Substitutions in a minibinder against a DUF1934 family protein

A surface that mixes aromatic rings, exposed backbone and charged loops poses several problems at once. A binder has to cover the rings, offer hydrogen bonds to the polar groups it takes away from water, and place its own charges compatibly. The target here, a DUF1934 family protein from Halanaerobiaceae, presents such a surface. Nothing was measured at the bench: every structure and outcome below is a computed prediction.

The target sequence, which may be one domain of the protein: MSRKIELTIKSCQKYPDDGRVEEINSSTEGLIYRKNRLHYLVYNDYSAGLSGVRTTIKIDQACERVLIIRAKPYEYQQTFVNGKKEKGSYQTNYGRIKTAVLTEELKIDLRDKKGSILIDYKLYFNGQYTSRNNLLINWV

The starting minibinder, 87 residues long: MEEKDEVEVEVESNDLEIKFLKALDIMARKYDSKYGDLIRIEDIVKIRKGFVLVLVNKNGKRLKVTIDFVKDEDGDREINISIERLN

Predicted starting complex, target first:
Amino acid sequence: MSRKIELTIKSCQKYPDDGRVEEINSSTEGLIYRKNRLHYLVYNDYSAGLSGVRTTIKIDQACERVLIIRAKPYEYQQTFVNGKKEKGSYQTNYGRIKTAVLTEELKIDLRDKKGSILIDYKLYFNGQYTSRNNLLINWV
Amino acid sequence: MEEKDEVEVEVESNDLEIKFLKALDIMARKYDSKYGDLIRIEDIVKIRKGFVLVLVNKNGKRLKVTIDFVKDEDGDREINISIERLN
Repeated sequence: MSRKIELTIKSCQKYPDDGRVEEINSSTEGLIYRKNRLHYLVYNDYSAGLSGVRTTIKIDQACERVLIIRAKPYEYQQTFVNGKKEKGSYQTNYGRIKTAVLTEELKIDLRDKKGSILIDYKLYFNGQYTSRNNLLINWV
Repeated sequence: MEEKDEVEVEVESNDLEIKFLKALDIMARKYDSKYGDLIRIEDIVKIRKGFVLVLVNKNGKRLKVTIDFVKDEDGDREINISIERLN
């Protein structure tokens, strides 16, 4: 049912205020499986101080849609839909923080032995534009 | 002389969202009790290199929390948290 994979995650954030670009590059082991015609990636994210938080990526290629979910202590859910603005949230000790992303480009490439997701989006916290992000996830 | 707290914490993250969540974790671990049991965020405002928050305790008292995402002279990433009572 599931297959072991090696994931490479590249994240780039561009800040509108000063033009600064920040990059993260990491690798980890995870699982891919299929359920109800959808693909799921499951891994522990050790990048960016996430300390191994369980992360699930639900991939719906037909609808050009990706959902990212993180468990405690960095509870998060965010839907990405190609060309659309979608609401999300972080759950914190101080309540829910409302987020939104405007997905400028979403590319999903699902192959038998490997795959990739590219998400280029604008991030909003509490209705305020904060960064332009590019997220690239590859697995084998 | 107004009561303030300031703390500086080195982080490995470039990710804006994760740095923000790290700052909230620091608030929860170090300052919730000191400021009367902080329970919710009332406001979030984006600033040039970070955020300003209004946190509320269980008695309705408010704090202004300024979170700055900075780098030191060696290029190490830091979160600077500055806390000030509003009432």

The binder meets the target with its first helix, its second and third strands, and nearby loops. Each mutant is made from the best design so far and compared with it.

The first mutant is L24Y/I44V. In the binder's helix, Leu24 rests on target Thr92 and Tyr94. In its second strand, Ile44 lies against target Ile97 and Asn126, with backbone hydrogen bonds to Asn126 and Gln128. The result is a large predicted loss. The mutant cannot be placed on the target with confidence, so no contacts explain it. Tyrosine may crowd its site, or valine may leave a gap.

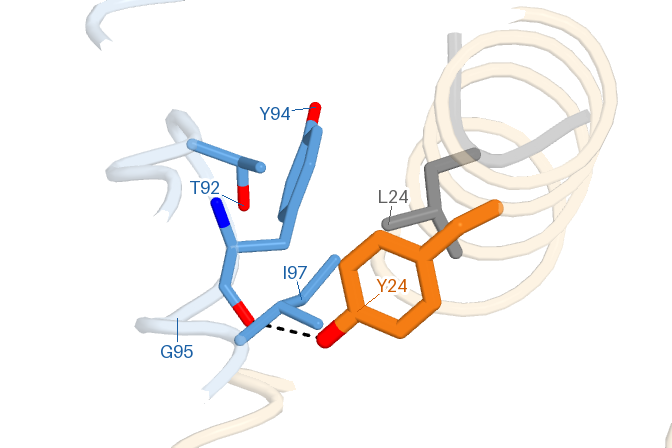
L24Y beside target Thr92, Tyr94 and Ile97, with the old side chain in gray, the new one in orange and the target's residues in blue. The close-ups each come from a single predicted structure, whose polar contacts are dashed; the description keeps to bonds found in a majority of the models.

Next is N14I/E17D/K46R. The binder's loop residue Asn14 hydrogen-bonds to target Tyr15 and Glu23, and its helix residue Glu17 bonds to target Tyr90 while touching Leu123 and Phe125. Its strand residue Lys46 forms a salt bridge with target Asp17. A loss is predicted. The aspartate and arginine keep the old partners, but isoleucine trades the hydrogen bonds for contact with target Ala48. That missing polar attachment is a plausible cause, though it is not isolated.

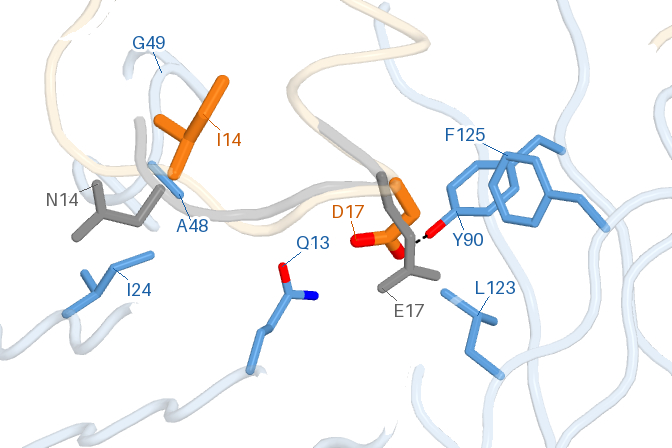
E17D and N14I with target Gln13, Ala48, Tyr90 and Phe125.

D15T/A28M/I44M changes binder Ile44 along with loop residue Asp15, which hydrogen-bonds to target Gln13, and helix residue Ala28, which touches target Asn93 and Tyr94. This gives a large predicted loss. Binder Thr15 lacks the hydrogen bond, Met28 lies on target Tyr94, and Met44 shifts from target Ile97 to Phe125. Binder Glu17 also exchanges its bond to target Tyr90 for one to Gln13, suggesting that the disturbance spreads beyond the substituted sites.

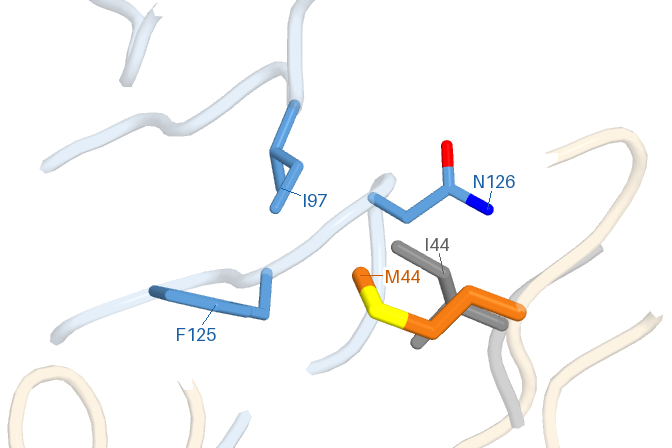
I44M with target Ile97, Phe125 and Asn126.

In L16F/E17D/K71E, binder Glu17 changes together with Leu16, a helix residue against target Tyr15, and Lys71, a loop residue that only grazes target Glu22. The predicted loss is large. Yet phenylalanine adds contact with target Phe125 and Thr130, and the new glutamate pairs with target Arg20. These additions may be outweighed by repulsion from target Glu22, the shorter aspartate's retreat from target Leu123, and binder Lys22 letting go of target Gly49.

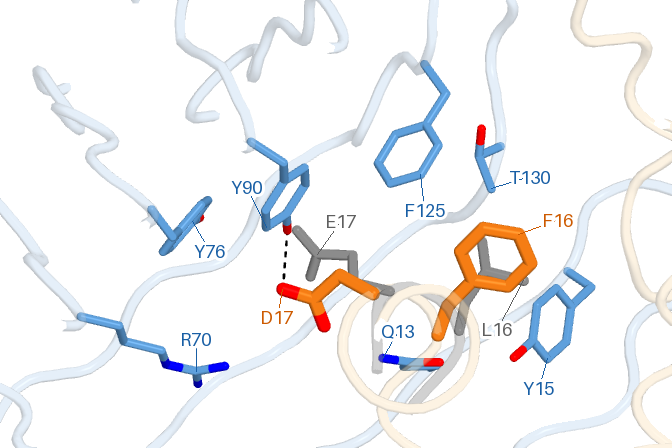
E17D and L16F with target Tyr15, Tyr90, Phe125 and Thr130.

S13W/R48K alters two binder loops. Ser13 hydrogen-bonds to the backbone of target Ala48, and Arg48 leans on target Asp17. A large predicted loss follows. Tryptophan only brushes the target, while lysine moves to target Asp18. Serine's small hydroxyl can approach a backbone closely, and a bulky indole probably cannot take its place.

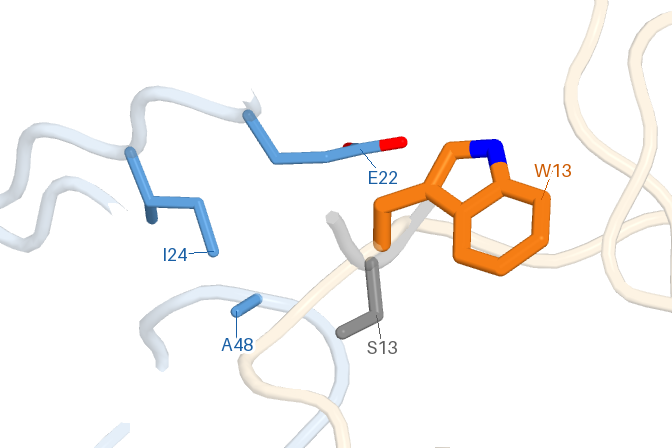
S13W with target Glu22, Ile24 and Ala48.

K22Y/R40Q/F51T spans the binder's helix and strands. Lys22 bonds to the backbone of target Gly49, Arg40 skims target Tyr94, and Phe51 covers target Phe125 and Thr130. Together they bring a large predicted loss. Tyrosine gives up the backbone bond, glutamine stays marginal, and threonine makes no lasting contact. Binder hydrogen bonds to target Gln13 and Tyr90 vanish too. Removing both an aromatic cover and a polar tether may loosen the whole interface.

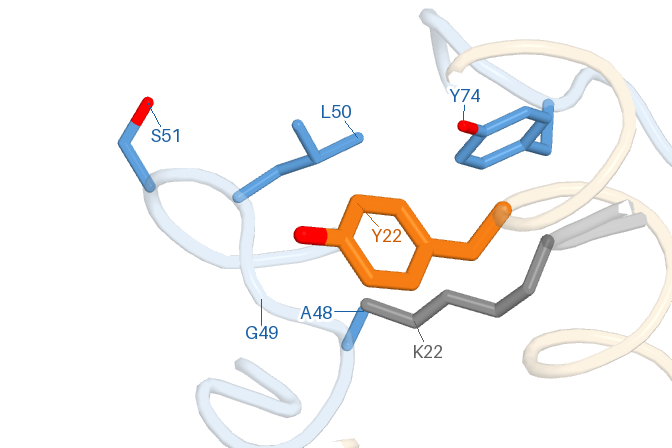
K22Y with target Gly49, Leu50 and Tyr74.

L21Y/L38V/I41V changes three hydrophobic binder residues. Helix residue Leu21 sits against target Tyr74 and Tyr90. Loop residue Leu38 and strand residue Ile41 both touch target Tyr94, and the latter also reaches target Ile97. Here too the prediction is a large loss. The tyrosine adds bonds to the backbone of target Pro73 and Gln91, and both valines still touch Tyr94, so the contacts explain little. Binder Val41 does fall short of target Ile97, and thinner packing may contribute.

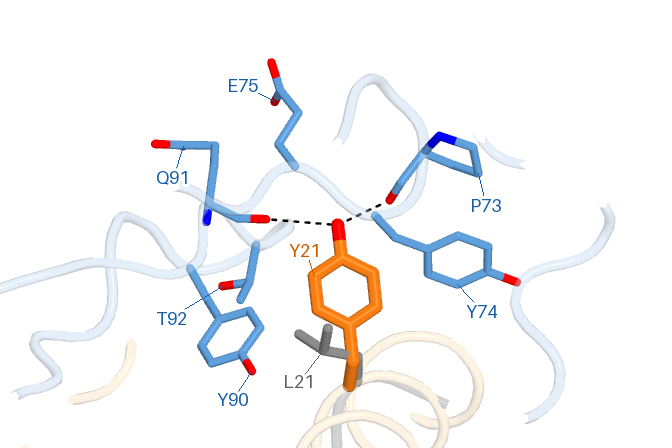
L21Y with target Pro73, Tyr74, Tyr90 and Gln91.

I18R/A28G/I44L combines changes at binder Ala28 and Ile44 with one at Ile18, a helix residue lying on target Ala48 and Leu50. The outcome is a predicted loss. Arginine forms a salt bridge with target Asp45 but approaches the positive Arg70. Glycine no longer touches target Asn93, and leucine leaves target Ile97 and Asn126. Repulsion, reduced packing and glycine's flexibility in a helix could each play a part.

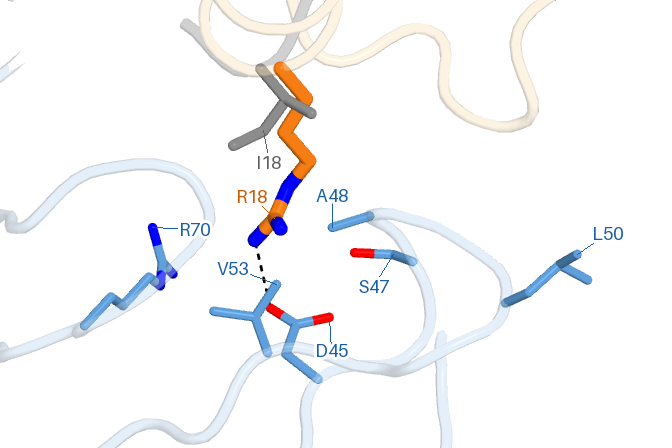
I18R with target Asp45, Ala48, Leu50 and Arg70.

In L16I/M27I/I39V, binder Leu16 starts against target Tyr15, helix residue Met27 against target Tyr94, and strand residue Ile39 at the fringe of the Tyr94 loop. The prediction is essentially unchanged, and the starting design is retained. Both isoleucines keep the old partners, binder Ile16 also reaches target Thr130, and valine stays peripheral. Similar hydrophobic side chains appear to do similar work here.

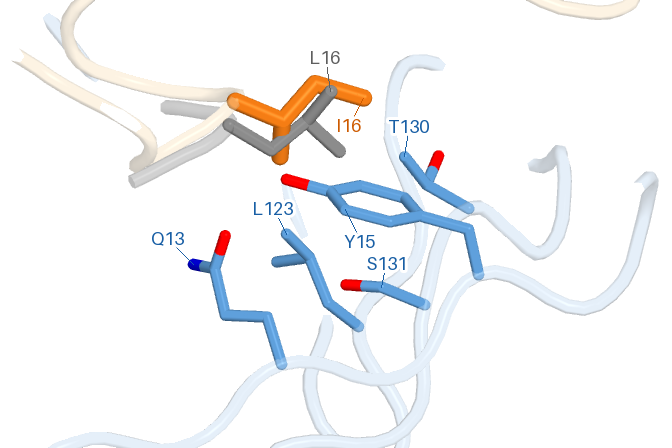
L16I with target Gln13, Tyr15 and Thr130.

A28Q/I47E/L55N replaces binder Ala28, next to target Asn93, and two strand residues: Ile47, barely within reach of target Asp17, and Leu55, against target Tyr94. This mutant shows a predicted loss. Glutamine adds a hydrogen bond to target Asn93, but asparagine hardly reaches Tyr94, and glutamate remains at the edge near the acidic Asp17. Less hydrophobic cover for the tyrosine ring is one likely cost.

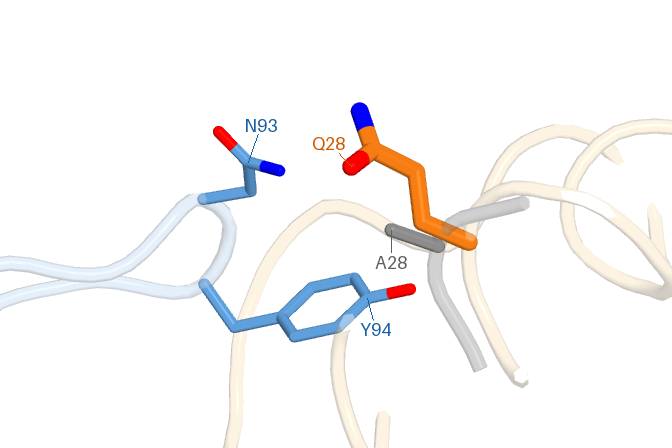
A28Q with target Asn93 and Tyr94.

L38Q/I44V changes binder Leu38, on target Tyr94, and binder Ile44, on target Ile97 and Asn126. A loss is again predicted. Glutamine has no stable contact, while valine keeps target Asn126 but loses Ile97 and the backbone bond to Gln128. Both positions seem to need their hydrophobic reach. Since I44V fared worse alongside L24Y, that tyrosine probably carried a cost of its own.

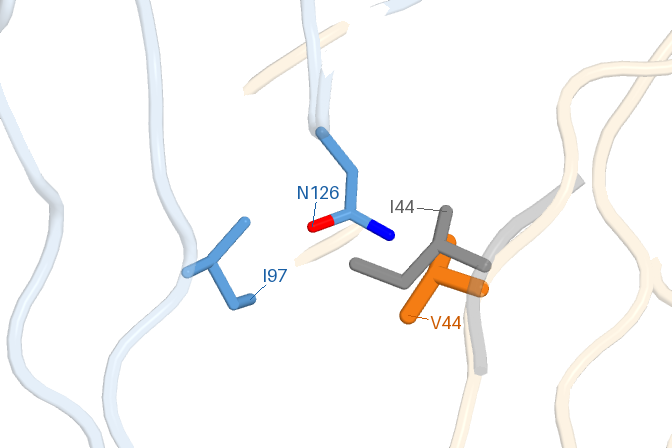
I44V with target Ile97 and Asn126.

N14D/K22A replaces binder Asn14, which lies along target Glu22 to Ile24, and binder Lys22, bonded to target Gly49. The pair produces a large predicted loss. Aspartate puts a negative charge beside target Glu22 and drops the bond to the Glu23 backbone, and alanine falls out of contact. Neither new side chain can donate a hydrogen bond, which may compound the repulsion.

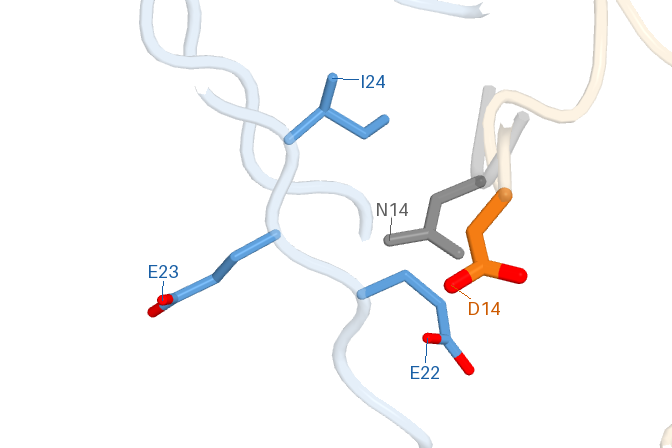
N14D with target Glu22, Glu23 and Ile24.

E12D/K49R falls in the binder's loops, where Glu12 has no regular partner and Lys49 only brushes target Asp18 and Arg20. The result is a predicted gain, and this mutant becomes the best design so far. Arginine forms a salt bridge with target Asp18, despite the nearby Arg20, and aspartate edges toward target Ala48 and Gly49. The broad guanidinium group may reach the acid more readily than lysine does, although either substitution could be responsible.

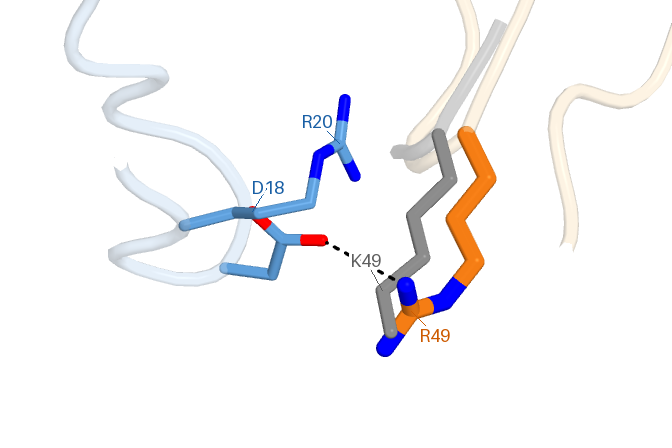
K49R with target Asp18 and Arg20.

On that background comes A28R/L55M/D68K. Binder Ala28 bonds through its backbone to target Tyr94, Leu55 touches the same ring, and Asp68, in the binder's fourth strand, has no consistent contact. A gain is predicted, and all three are carried forward. Arginine lies along target Asn93 and Tyr94, methionine keeps the ring contact, and lysine stays off the interface. Binder Asp12 also gains a backbone bond to target Gly49. Fuller cover of the Tyr94 loop may help, but the credit cannot be divided.

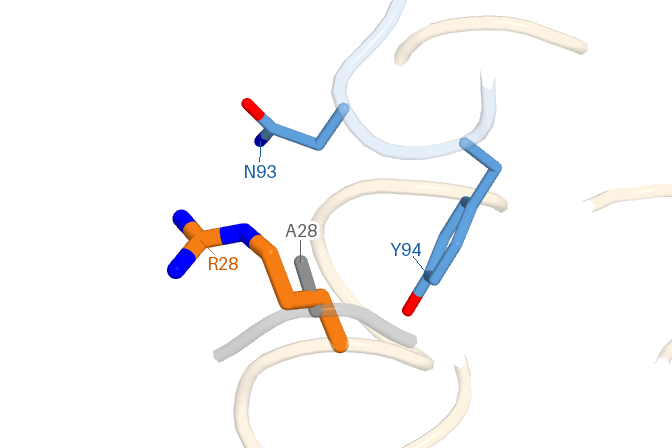
A28R with target Asn93 and Tyr94.

N14D/L21I/D32S changes binder Asn14, now resting on target Glu22, Leu21, against target Tyr74 and Tyr90, and helix residue Asp32, hydrogen-bonded to target Tyr94. It comes out as a predicted loss. Isoleucine keeps both aromatic partners, but serine loses touch with the target, and the new aspartate again sits by target Glu22. Repulsion and the missing hydrogen bond are the likeliest causes.

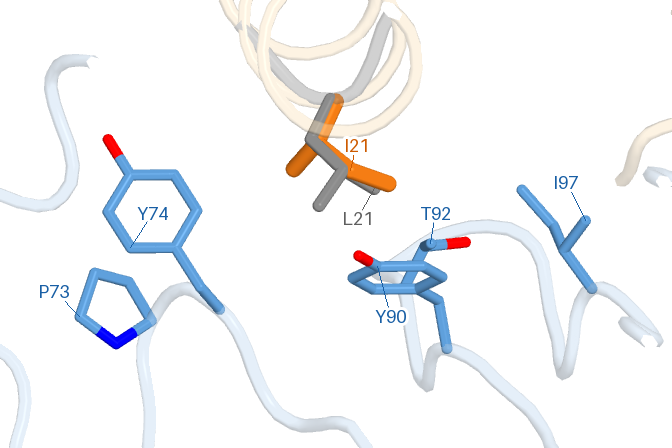
L21I with target Tyr74, Tyr90 and Thr92.

In L16I/K46V/D76E, binder Leu16 starts on target Tyr15 and Lys46 in its salt bridge with target Asp17. The binder's loop residue Asp76 pairs with target Arg20, close to Glu22. The combination yields a predicted gain and becomes the best design so far. Both salt bridges go, but isoleucine fits against target Gln13 and Tyr15, valine keeps Gln128 and Thr130, and glutamate hydrogen-bonds to Tyr15. Binder Arg48 now pairs with target Asp18. Valine's preference for strands and relief of repulsion near target Glu22 may both help, given that L16I earlier belonged to a neutral mutant.

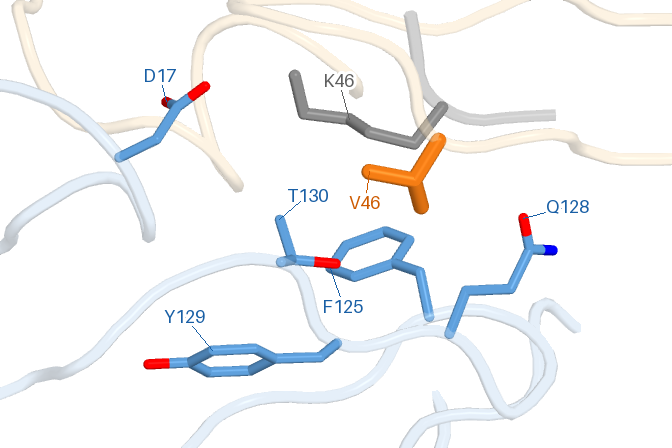
K46V with target Asp17, Gln128 and Thr130.

E17S/I18R/M55I replaces binder Glu17, now bonded to target Gln13 and Tyr90, Ile18, on target Leu50, and Met55, on target Tyr94. The prediction is a loss. Serine and the new isoleucine scarcely reach their partners, and arginine again approaches target Arg70. The binder's bonds to the backbone of target Ala48 and Gly49 also disappear. Lost reach and a poorly placed charge probably share the blame.

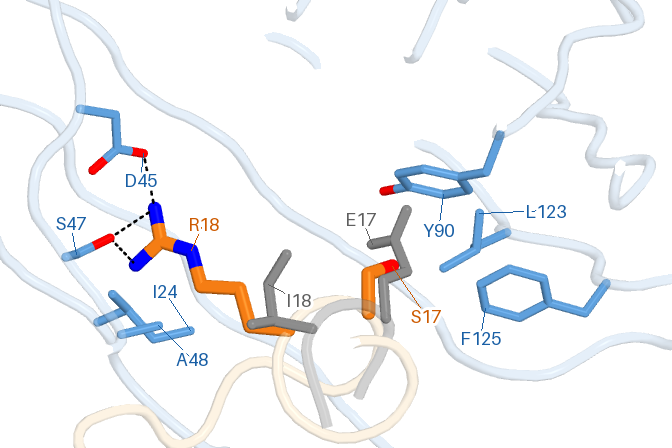
E17S and I18R with target Ala48, Tyr90, Leu123 and Phe125.

The best design overall carries E12D/L16I/A28R/K46V/K49R/L55M/D68K/D76E. It shows a large predicted gain over the start, and its interface is modelled with confidence.

Its sequence: MEEKDEVEVEVDSNDIEIKFLKALDIMRRKYDSKYGDLIRIEDIVVIRRGFVLVMVNKNGKRLKVTIKFVKDEDGEREINISIERLN

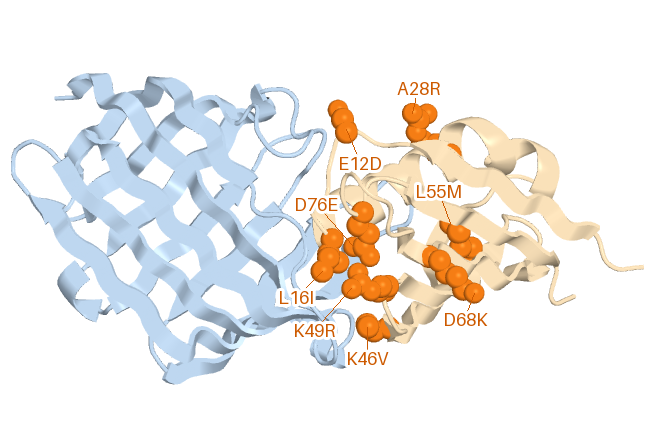
The final complex, with the target in pale blue, the binder in pale orange and side chains that differ from the start as orange spheres.

The predictions favor a binder that keeps close hydrophobic cover on this target's rings, though substitutions always came in groups and each positional preference is an inference. Binder Leu24, Leu38, Ile41 and leucine or methionine at 55 surround target Tyr94, with Asp32 supplying a hydrogen bond and Arg28 lying along that loop. Binder Phe20 and Phe51 cover target Phe125, Leu21 meets target Tyr74 and Tyr90, and Ile18 meets target Leu50. At binder position 44, against target Ile97, every mutant with valine, leucine or methionine fares worse than its isoleucine parent.

Around that core, the predictions favor polar side chains of the proper reach: binder Glu17 for target Gln13 and Tyr90, and binder Ser13 and Lys22 for the backbone of target Ala48 and Gly49. At the rim they favor arginines at binder positions 48 and 49 facing target Asp18, binder Ile16 and Glu76 on target Tyr15, and binder Val46 along target Gln128 and Thr130. They disfavor an acid at binder position 14 beside target Glu22, arginine at 18 near target Arg70, shorter side chains at 17, and bulky aromatics at 13, 16, 21, 22 or 24, even where these add contacts.